Engineer: The target is an alkaline proteinase inhibitor/outer membrane lipoprotein Omp19 domain-containing protein from Hyphomicrobiales: MARRASGLLVALSIVLASCGGGTSLTSDQPDPPDRPSPTDVIDGRWILAAPNAPSCGLNFTAPSTSAGNATPDGGCPERFYLSRRWRLADGTLTIVDADETPLGTFRVNGDRFEGKSSAGTPLTLSR

The starting binder is a nanobody: QVQLQESGGGLVQPGGSLRLSCAASGTGANLDNMGWYRQAPGKERELVASILGIRIRLYAESVEGRFTISRDNVKNTLYLQMNSLKPEDTAMYYCRDFDTKSWGQGTQVTVSS

Predicted complex (target, then binder):
């Protein structure tokens, strides 16, 4: 039977500690992401919604920690069809146009951004 | 009043690894919107990694693929795992709570031969 191979594998438990996946010998190691997911990054298509207007998509890219592109698809509420870039400062996300004029500001709440347009309209960004 | 305390800095050779910790305490402490900054001598403080909300992680281009931000909500501790360290990573590292605008005192990371 494979008992002798199993005994050898147990004797090489040091190898399993390095190769066996769960190397929790040091509790100070940061945990790996439990589940890598497209939602772990800001990149991708977000739905911009307003109370009395059709929603639209904003396509985000994140080439840095604090700024990237935000490109509309379809008809967007208010002036969001002019969206070009996003900026992030102290957890506040701002969508701006090509002239860097703010179109709206948002704060994260769970898995979505909640905020207001420059005109004061409540908005959400969700996906 | 949130208080932040960084630890885990030190001297390491190029290619080495360090894990920084930022323990959060005080009334209203949470880890929902947090960032790691660094400041090298003669330079402005720069954001290197952040967590926003439940899942969103952002990294500076210079550290992407080498640094990993994470948190432990049971210990109220934010982490920065730094791998493949380079001399240009030498800096004082700070954590910041974006909601309370609090800073920690910083922990020094020195990468040299």

Where do they meet?

Analyst: Structures and outcomes here are all computed, with each replacement judged from a modelled interface rather than measured. Numbering is sequential along each chain, not an antibody scheme. The binder's CDR2 lays L52, I56 and L58 against a hydrophobic patch formed by target I42, W46, L88 and F113, while its backbone hydrogen-bonds to target D40 and G110. In CDR3, R96 and D99 form salt bridges with target D90 and R107.

Engineer: Each trial modifies the best design so far, the template. Binder I54 rests against target G110, and D99 pairs with target R107. Is I54Q+D99K predicted to bind less well?

Analyst: Yes, less well. Q54 keeps the backbone bond and meets target D111, but K99 has no lasting partner. Reversing the charge beside an arginine plausibly hurts, though neither replacement is isolated.

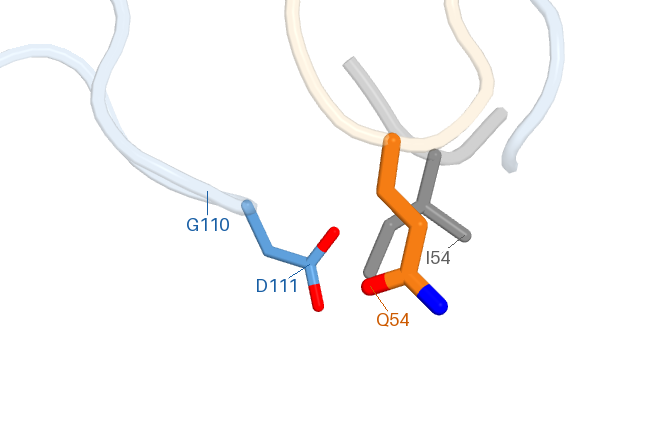
I54Q near target G110 and D111, with the old side chain gray, the new orange and target residues blue. These views use one predicted model apiece and draw its polar contacts as dashes; the text goes by what most predictions agree on, which may be fewer bonds.

Engineer: Binder L52 contacts target L88, I54 contacts G110, and Y59 grazes S64 and T65. Is L52S+I54A+Y59G a better predicted binder?

Analyst: No, a far poorer one, with no reliable pose. Shrinking three CDR2 side chains may remove too much packing.

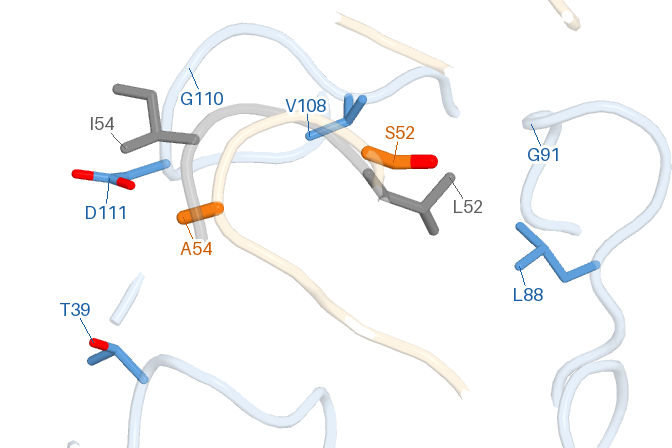
I54A and L52S, overlaid on the template's pose, near target L88 and G110.

Engineer: Binder D32, in CDR1, has no stable contact, L52 meets target L88, and F98 lies against target D90 and G91. Is modelled binding tighter or looser with D32N+L52I+F98G?

Analyst: Tighter, so this becomes the template. N32 remains unpaired, I52 keeps the L88 contact, and G98 just brushes D90. Less crowding at 98 may help, but the credit cannot be divided.

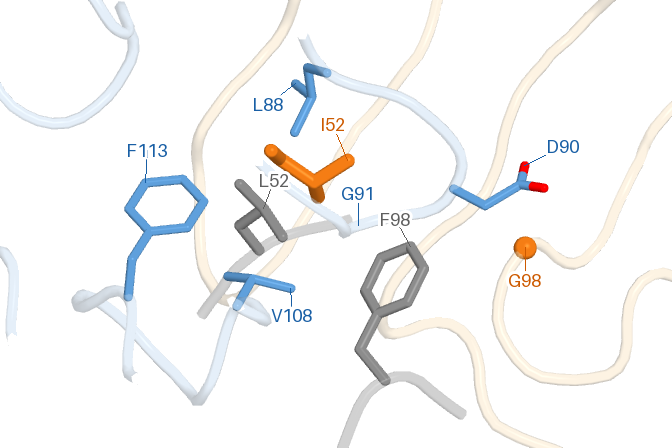
L52I and F98G beside target L88, D90 and G91.

Engineer: Binder R55 forms a salt bridge with D40 in a target helix. How does R55N affect binding?

Analyst: Very negatively, in the prediction. No trustworthy pose emerges, suggesting that this template depends on the charge pair.

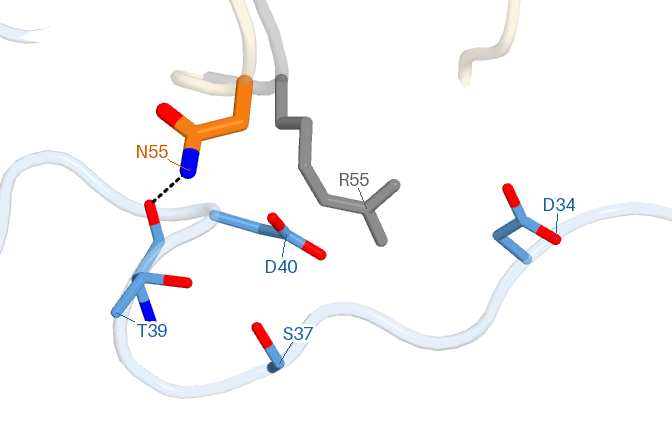
R55N near target T39 and D40.

Engineer: Binder N33 contacts target G91, R57 bonds to the backbone of D40, and G98 brushes D90. Would N33S+R57L+G98Y make the binder better?

Analyst: Probably not; its prediction is far worse, with placement uncertain. Lost positive charge near D40 or added bulk at 98 could contribute.

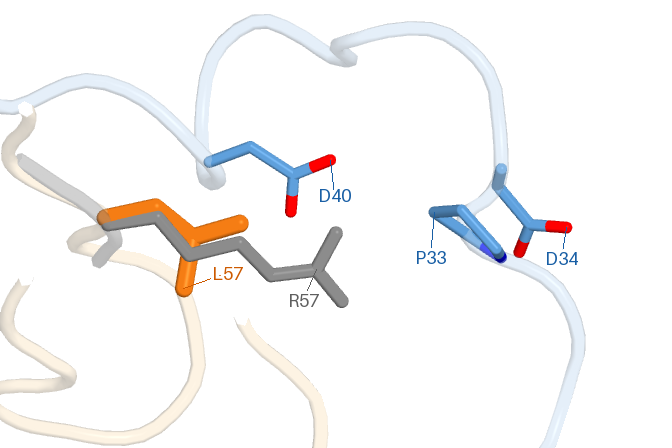
R57L, overlaid on the template's pose, near target D34 and D40.

Engineer: Binder G53 grazes target V108 and G110, I54 contacts G110, and R96 pairs with D90. Is G53A+I54V+R96K expected to bind less well?

Analyst: Yes, much less well, and without a dependable pose. These are conservative replacements, but the loop may need glycine's flexibility, or lysine may not reproduce arginine's geometry.

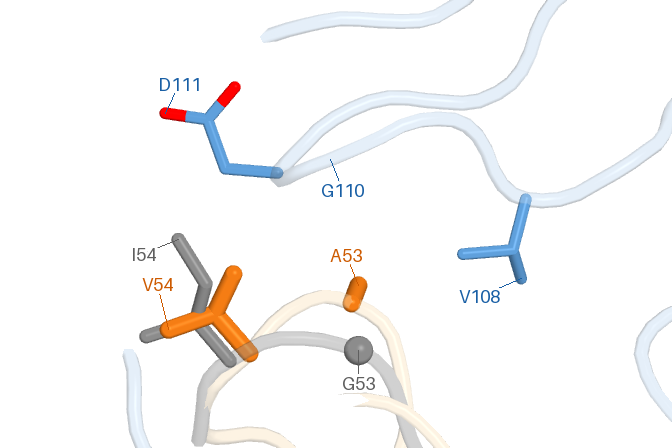
I54V and G53A beside target V108, G110 and D111.

Engineer: Binder N33 sits against target G91, and S50 lightly touches target T65. Is N33R+S50I a better predicted binder?

Analyst: No, far poorer, with its position unresolved. Both side chains grow, so crowding is a possible cause.

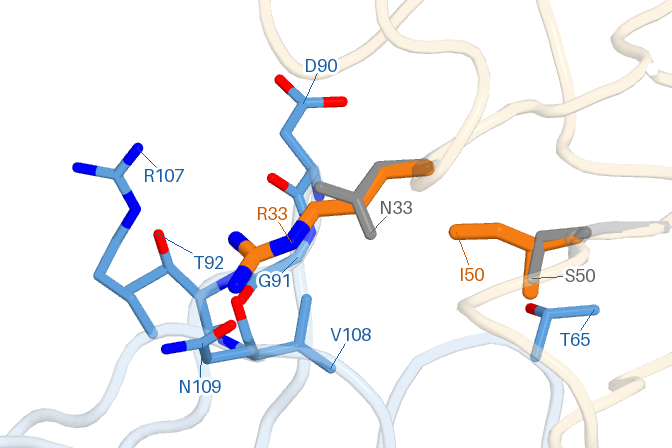
N33R and S50I, overlaid on the template's pose, near target T65 and G91.

Engineer: Binder K101, in CDR3, only skims target D90. Is modelled binding tighter or looser with K101N?

Analyst: Much looser, with no credible pose. That faint contact hardly explains it, though lysine's charge may attract D90 from a distance.

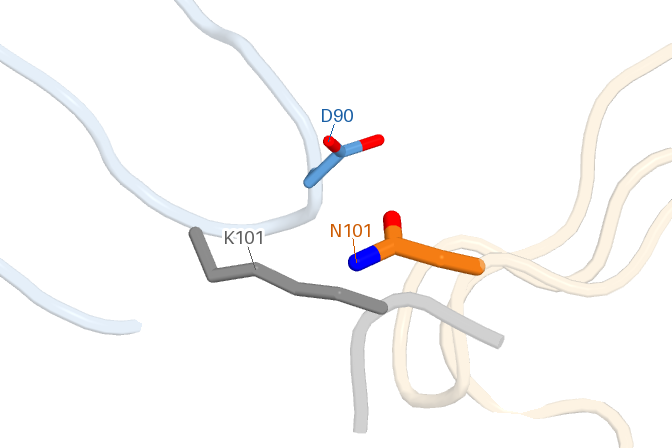
K101N near target D90.

Engineer: Binder R55 pairs with target D40, and G98 brushes target D90. How does R55L+G98H affect binding?

Analyst: Very negatively, by prediction, leaving the pose uncertain. Leucine cannot offer D40 a polar side chain and histidine adds bulk; either might be responsible.

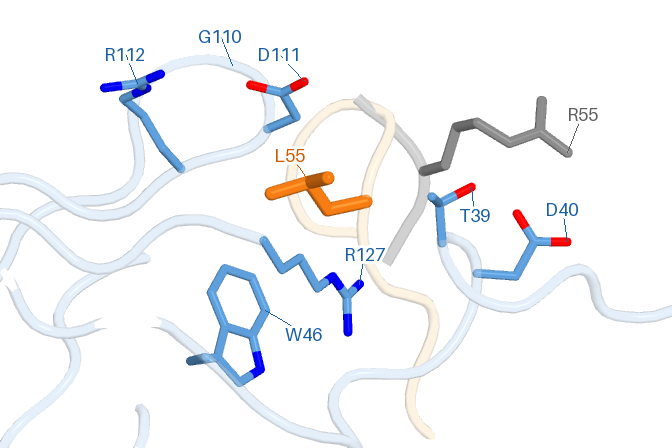
R55L, overlaid on the template's pose, near target T39 and D40.

Engineer: Binder I54 contacts target G110; I56 nestles against I42, W46 and F113; and L58 meets I42, T65 and L88. Would I54N+I56S+L58G be an improvement?

Analyst: Probably not; it is computed as far worse and cannot be placed reliably. Stripping hydrophobic side chains from the target's nonpolar patch is the likely reason.

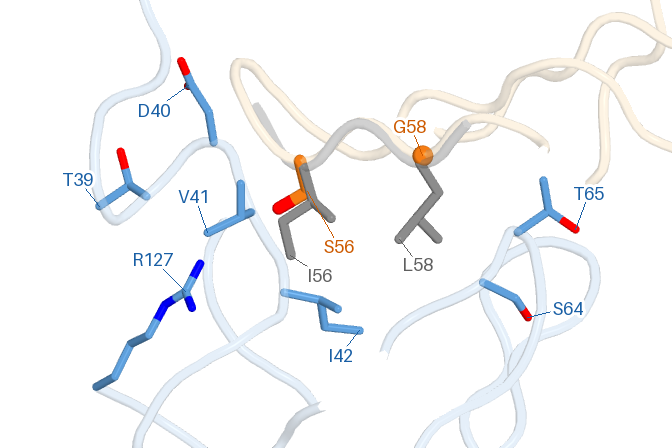
I56S and L58G, overlaid on the template's pose, near target I42 and T65.

Engineer: Binder N33 rests on G91 in a target loop. Is N33A predicted to bind less well?

Analyst: No, better, and it joins the template. A33 lightly touches target D90, G91, R107 and V108. A small methyl group may fit here without burying a polar amide.

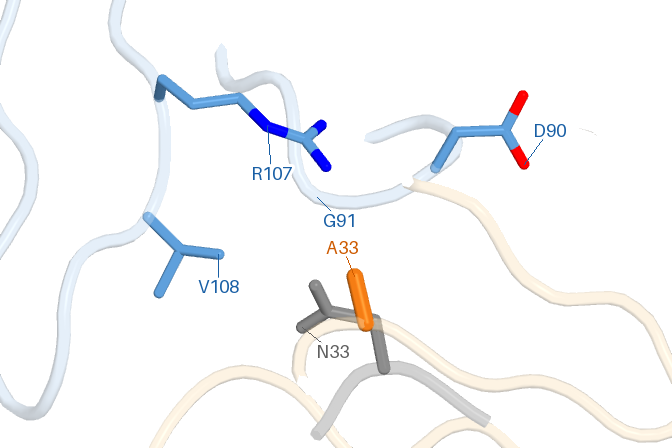
N33A among target D90, G91, R107 and V108.

Engineer: Binder R57 holds target D40 through both a backbone bond and a salt bridge. Is R57Q a better predicted binder?

Analyst: No, they are on par, so R57 stays. Q57 loses the salt bridge but keeps the backbone bond, which seems the more important. Binder I52 also trades target G91 for F113.

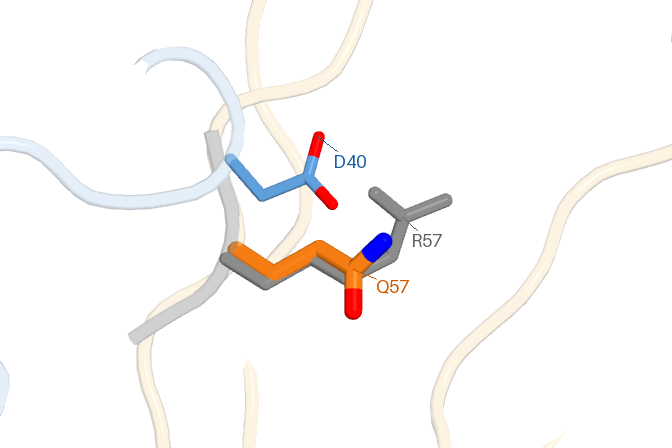
R57Q beside target D40.

Engineer: Binder G98 now grazes target D90 and R107. Is modelled binding tighter or looser with G98L?

Analyst: Much looser. L98 gains packing against target G91 and a backbone hydrogen bond to R107, but the binder shifts and its I52 loses G91. Bulk here apparently disturbs the wider fit despite adding local contacts.

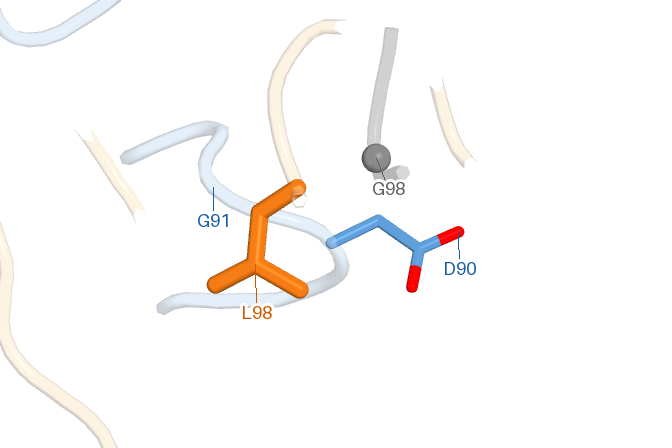
G98L beside target D90 and G91.

Engineer: Binder Y59 skims target S64 and T65, while R96 pairs with target D90 and K101 brushes it. How does Y59F+R96L+K101D affect binding?

Analyst: Negatively, in the model. L96 rests on D90, while F59 and D101 lack lasting contacts. The binder moves, gaining hydrogen bonds from its N32 and Y37 but losing packing from L47 and L58. Removing positive charge around D90 probably outweighs the gains.

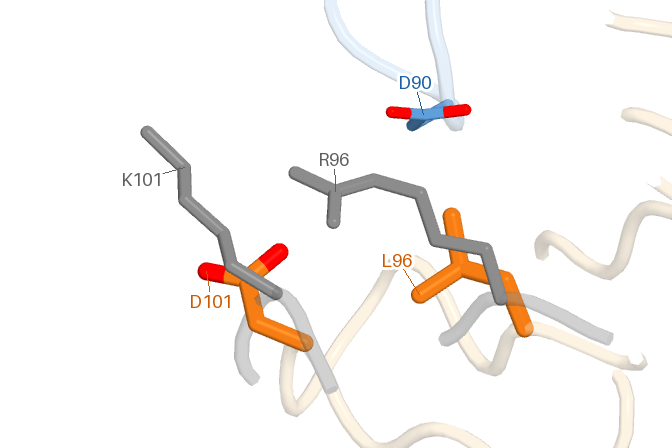
R96L and K101D near target D90.

Engineer: Binder N32 grazes target R107, V108 and G110, and L58 lies against target I42 and T65. Would N32M+L58Q make the binder better?

Analyst: Probably not; the prediction is worse. M32 only brushes V108. Q58 bonds to the T65 backbone and contacts target L88, and binder R55 gains a bond to target S37. However, neither binder 56 nor 58 now packs against I42, which may cost more.

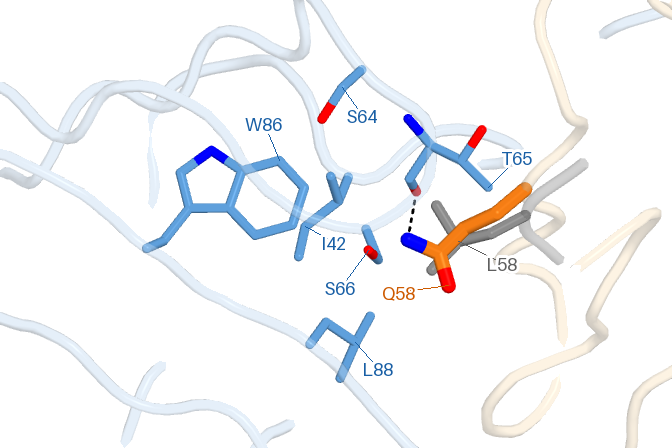
L58Q among target I42, T65 and L88.

Engineer: Binder G53 skims target V108 and G110, and Y59 skims S64 and T65. Is G53Y+Y59W expected to bind less well?

Analyst: Yes, far less well, with no dependable pose. There may be no room for a ring at 53, though tryptophan could also contribute.

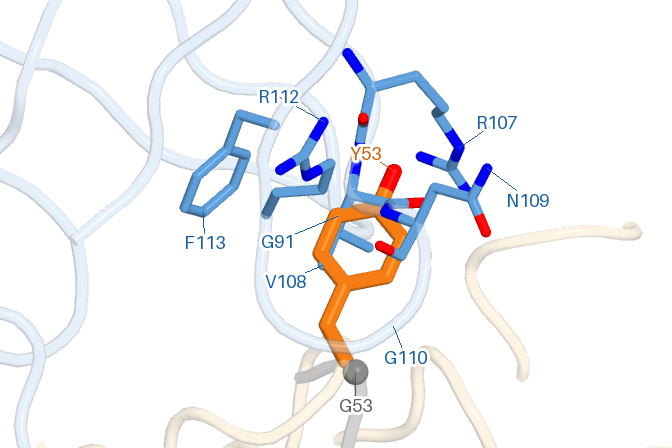
G53Y, overlaid on the template's pose, near target V108 and G110.

Engineer: Binder I54 contacts target G110 and D111, while R55 now rests on target T39 without its salt bridge. Is I54H+R55N a better predicted binder?

Analyst: Yes, and it becomes the template. H54 keeps the G110 backbone bond and D111 contact, N55 hydrogen-bonds to target D40, and binder I52 trades target G91 for F113. Since R55N alone fares badly on an earlier template, its value seems to depend on H54, A33 or both.

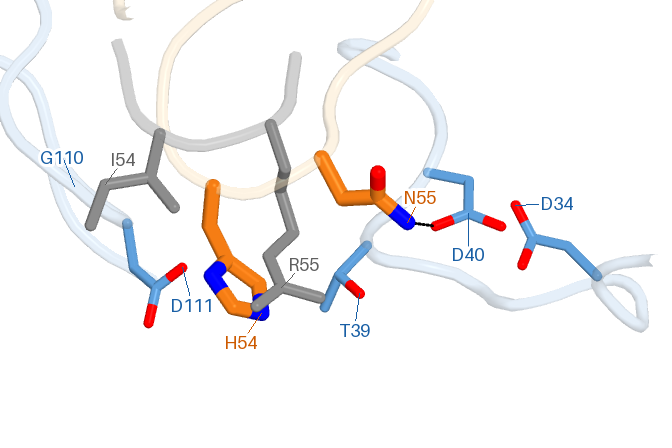
R55N and I54H near target D40, G110 and D111.

Engineer: Binder R57 now pairs with target D34 and still bonds to the D40 backbone. Is modelled binding tighter or looser with R57Q here?

Analyst: Neither; it is about the same, and R57 stays. Again the backbone bond survives, suggesting the salt bridge is dispensable.

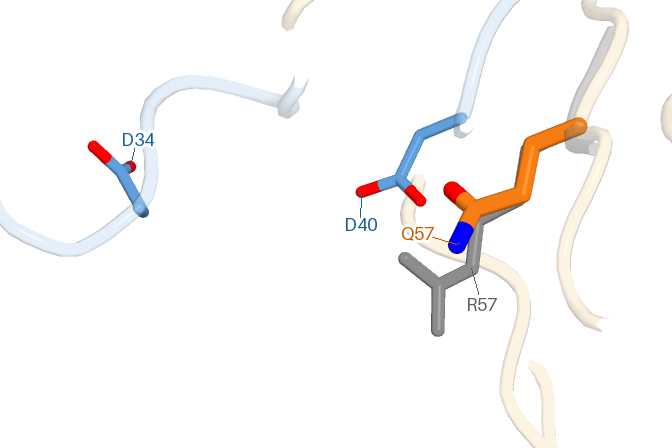
R57Q beside target D34 and D40.

Engineer: Binder H54 bonds to the backbone of target G110 and leans on D111. How does H54A affect binding?

Analyst: Very negatively, by prediction. A54 retains both contacts, so they do not explain the drop. The pose shifts, hinting that a larger side chain helps seat the loop.

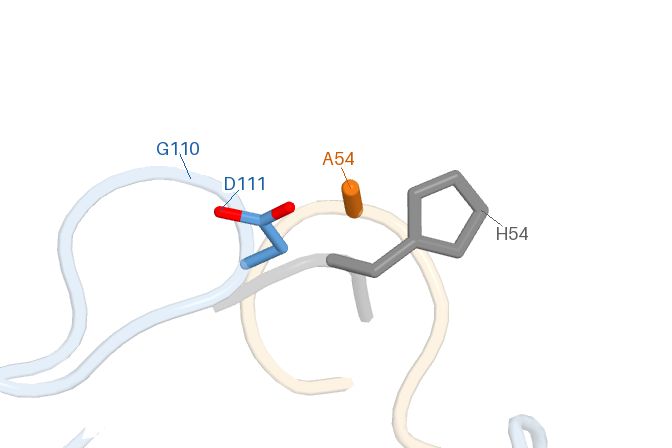
H54A beside target G110 and D111.

Engineer: Which design is best overall?

Analyst: The one carrying D32N+N33A+L52I+I54H+R55N+F98G, with a confidently modelled interface and far better predicted binding than the start: QVQLQESGGGLVQPGGSLRLSCAASGTGANLNAMGWYRQAPGKERELVASIIGHNIRLYAESVEGRFTISRDNVKNTLYLQMNSLKPEDTAMYYCRDGDTKSWGQGTQVTVSS

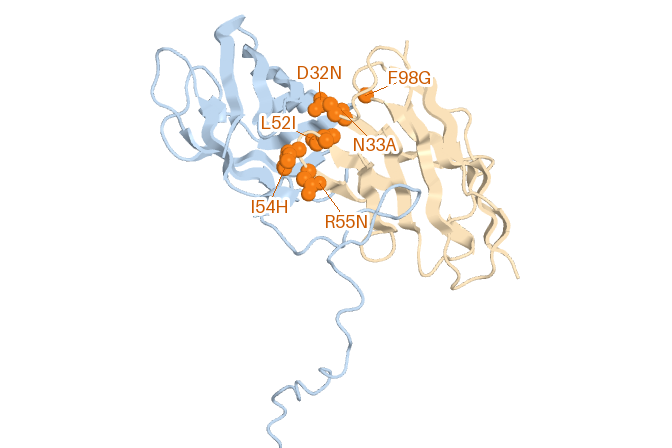
The whole final complex, target pale blue and binder pale orange, with side chains that differ from the start as orange spheres.

Engineer: What does this target want from a binder?

Analyst: The predictions favor a hydrophobic CDR2 core: I52 against target L88, V108 and F113; I56 against I42, W46 and F113; and L58 against T65, W86 and L88, with framework L47 also on T65. Backbone bonds from binder 54 and 57 to target G110 and D40 flank this core. Histidine at 54 with asparagine at 55 is favored, while 57 accepts arginine or glutamine.

They also favor complementary charges in CDR3, with R96 and K101 at target D90 and D99 at target R107. In CDR1, N32 offers a hydrogen bond to the backbone of target V108. Binder 33 and 98 do best small, and possibly 53 too. The changes to avoid are bulk at those positions, alanine at 54, small or polar residues in the core, and loss of the CDR3 charges, although several of these cautions rest on combined replacements.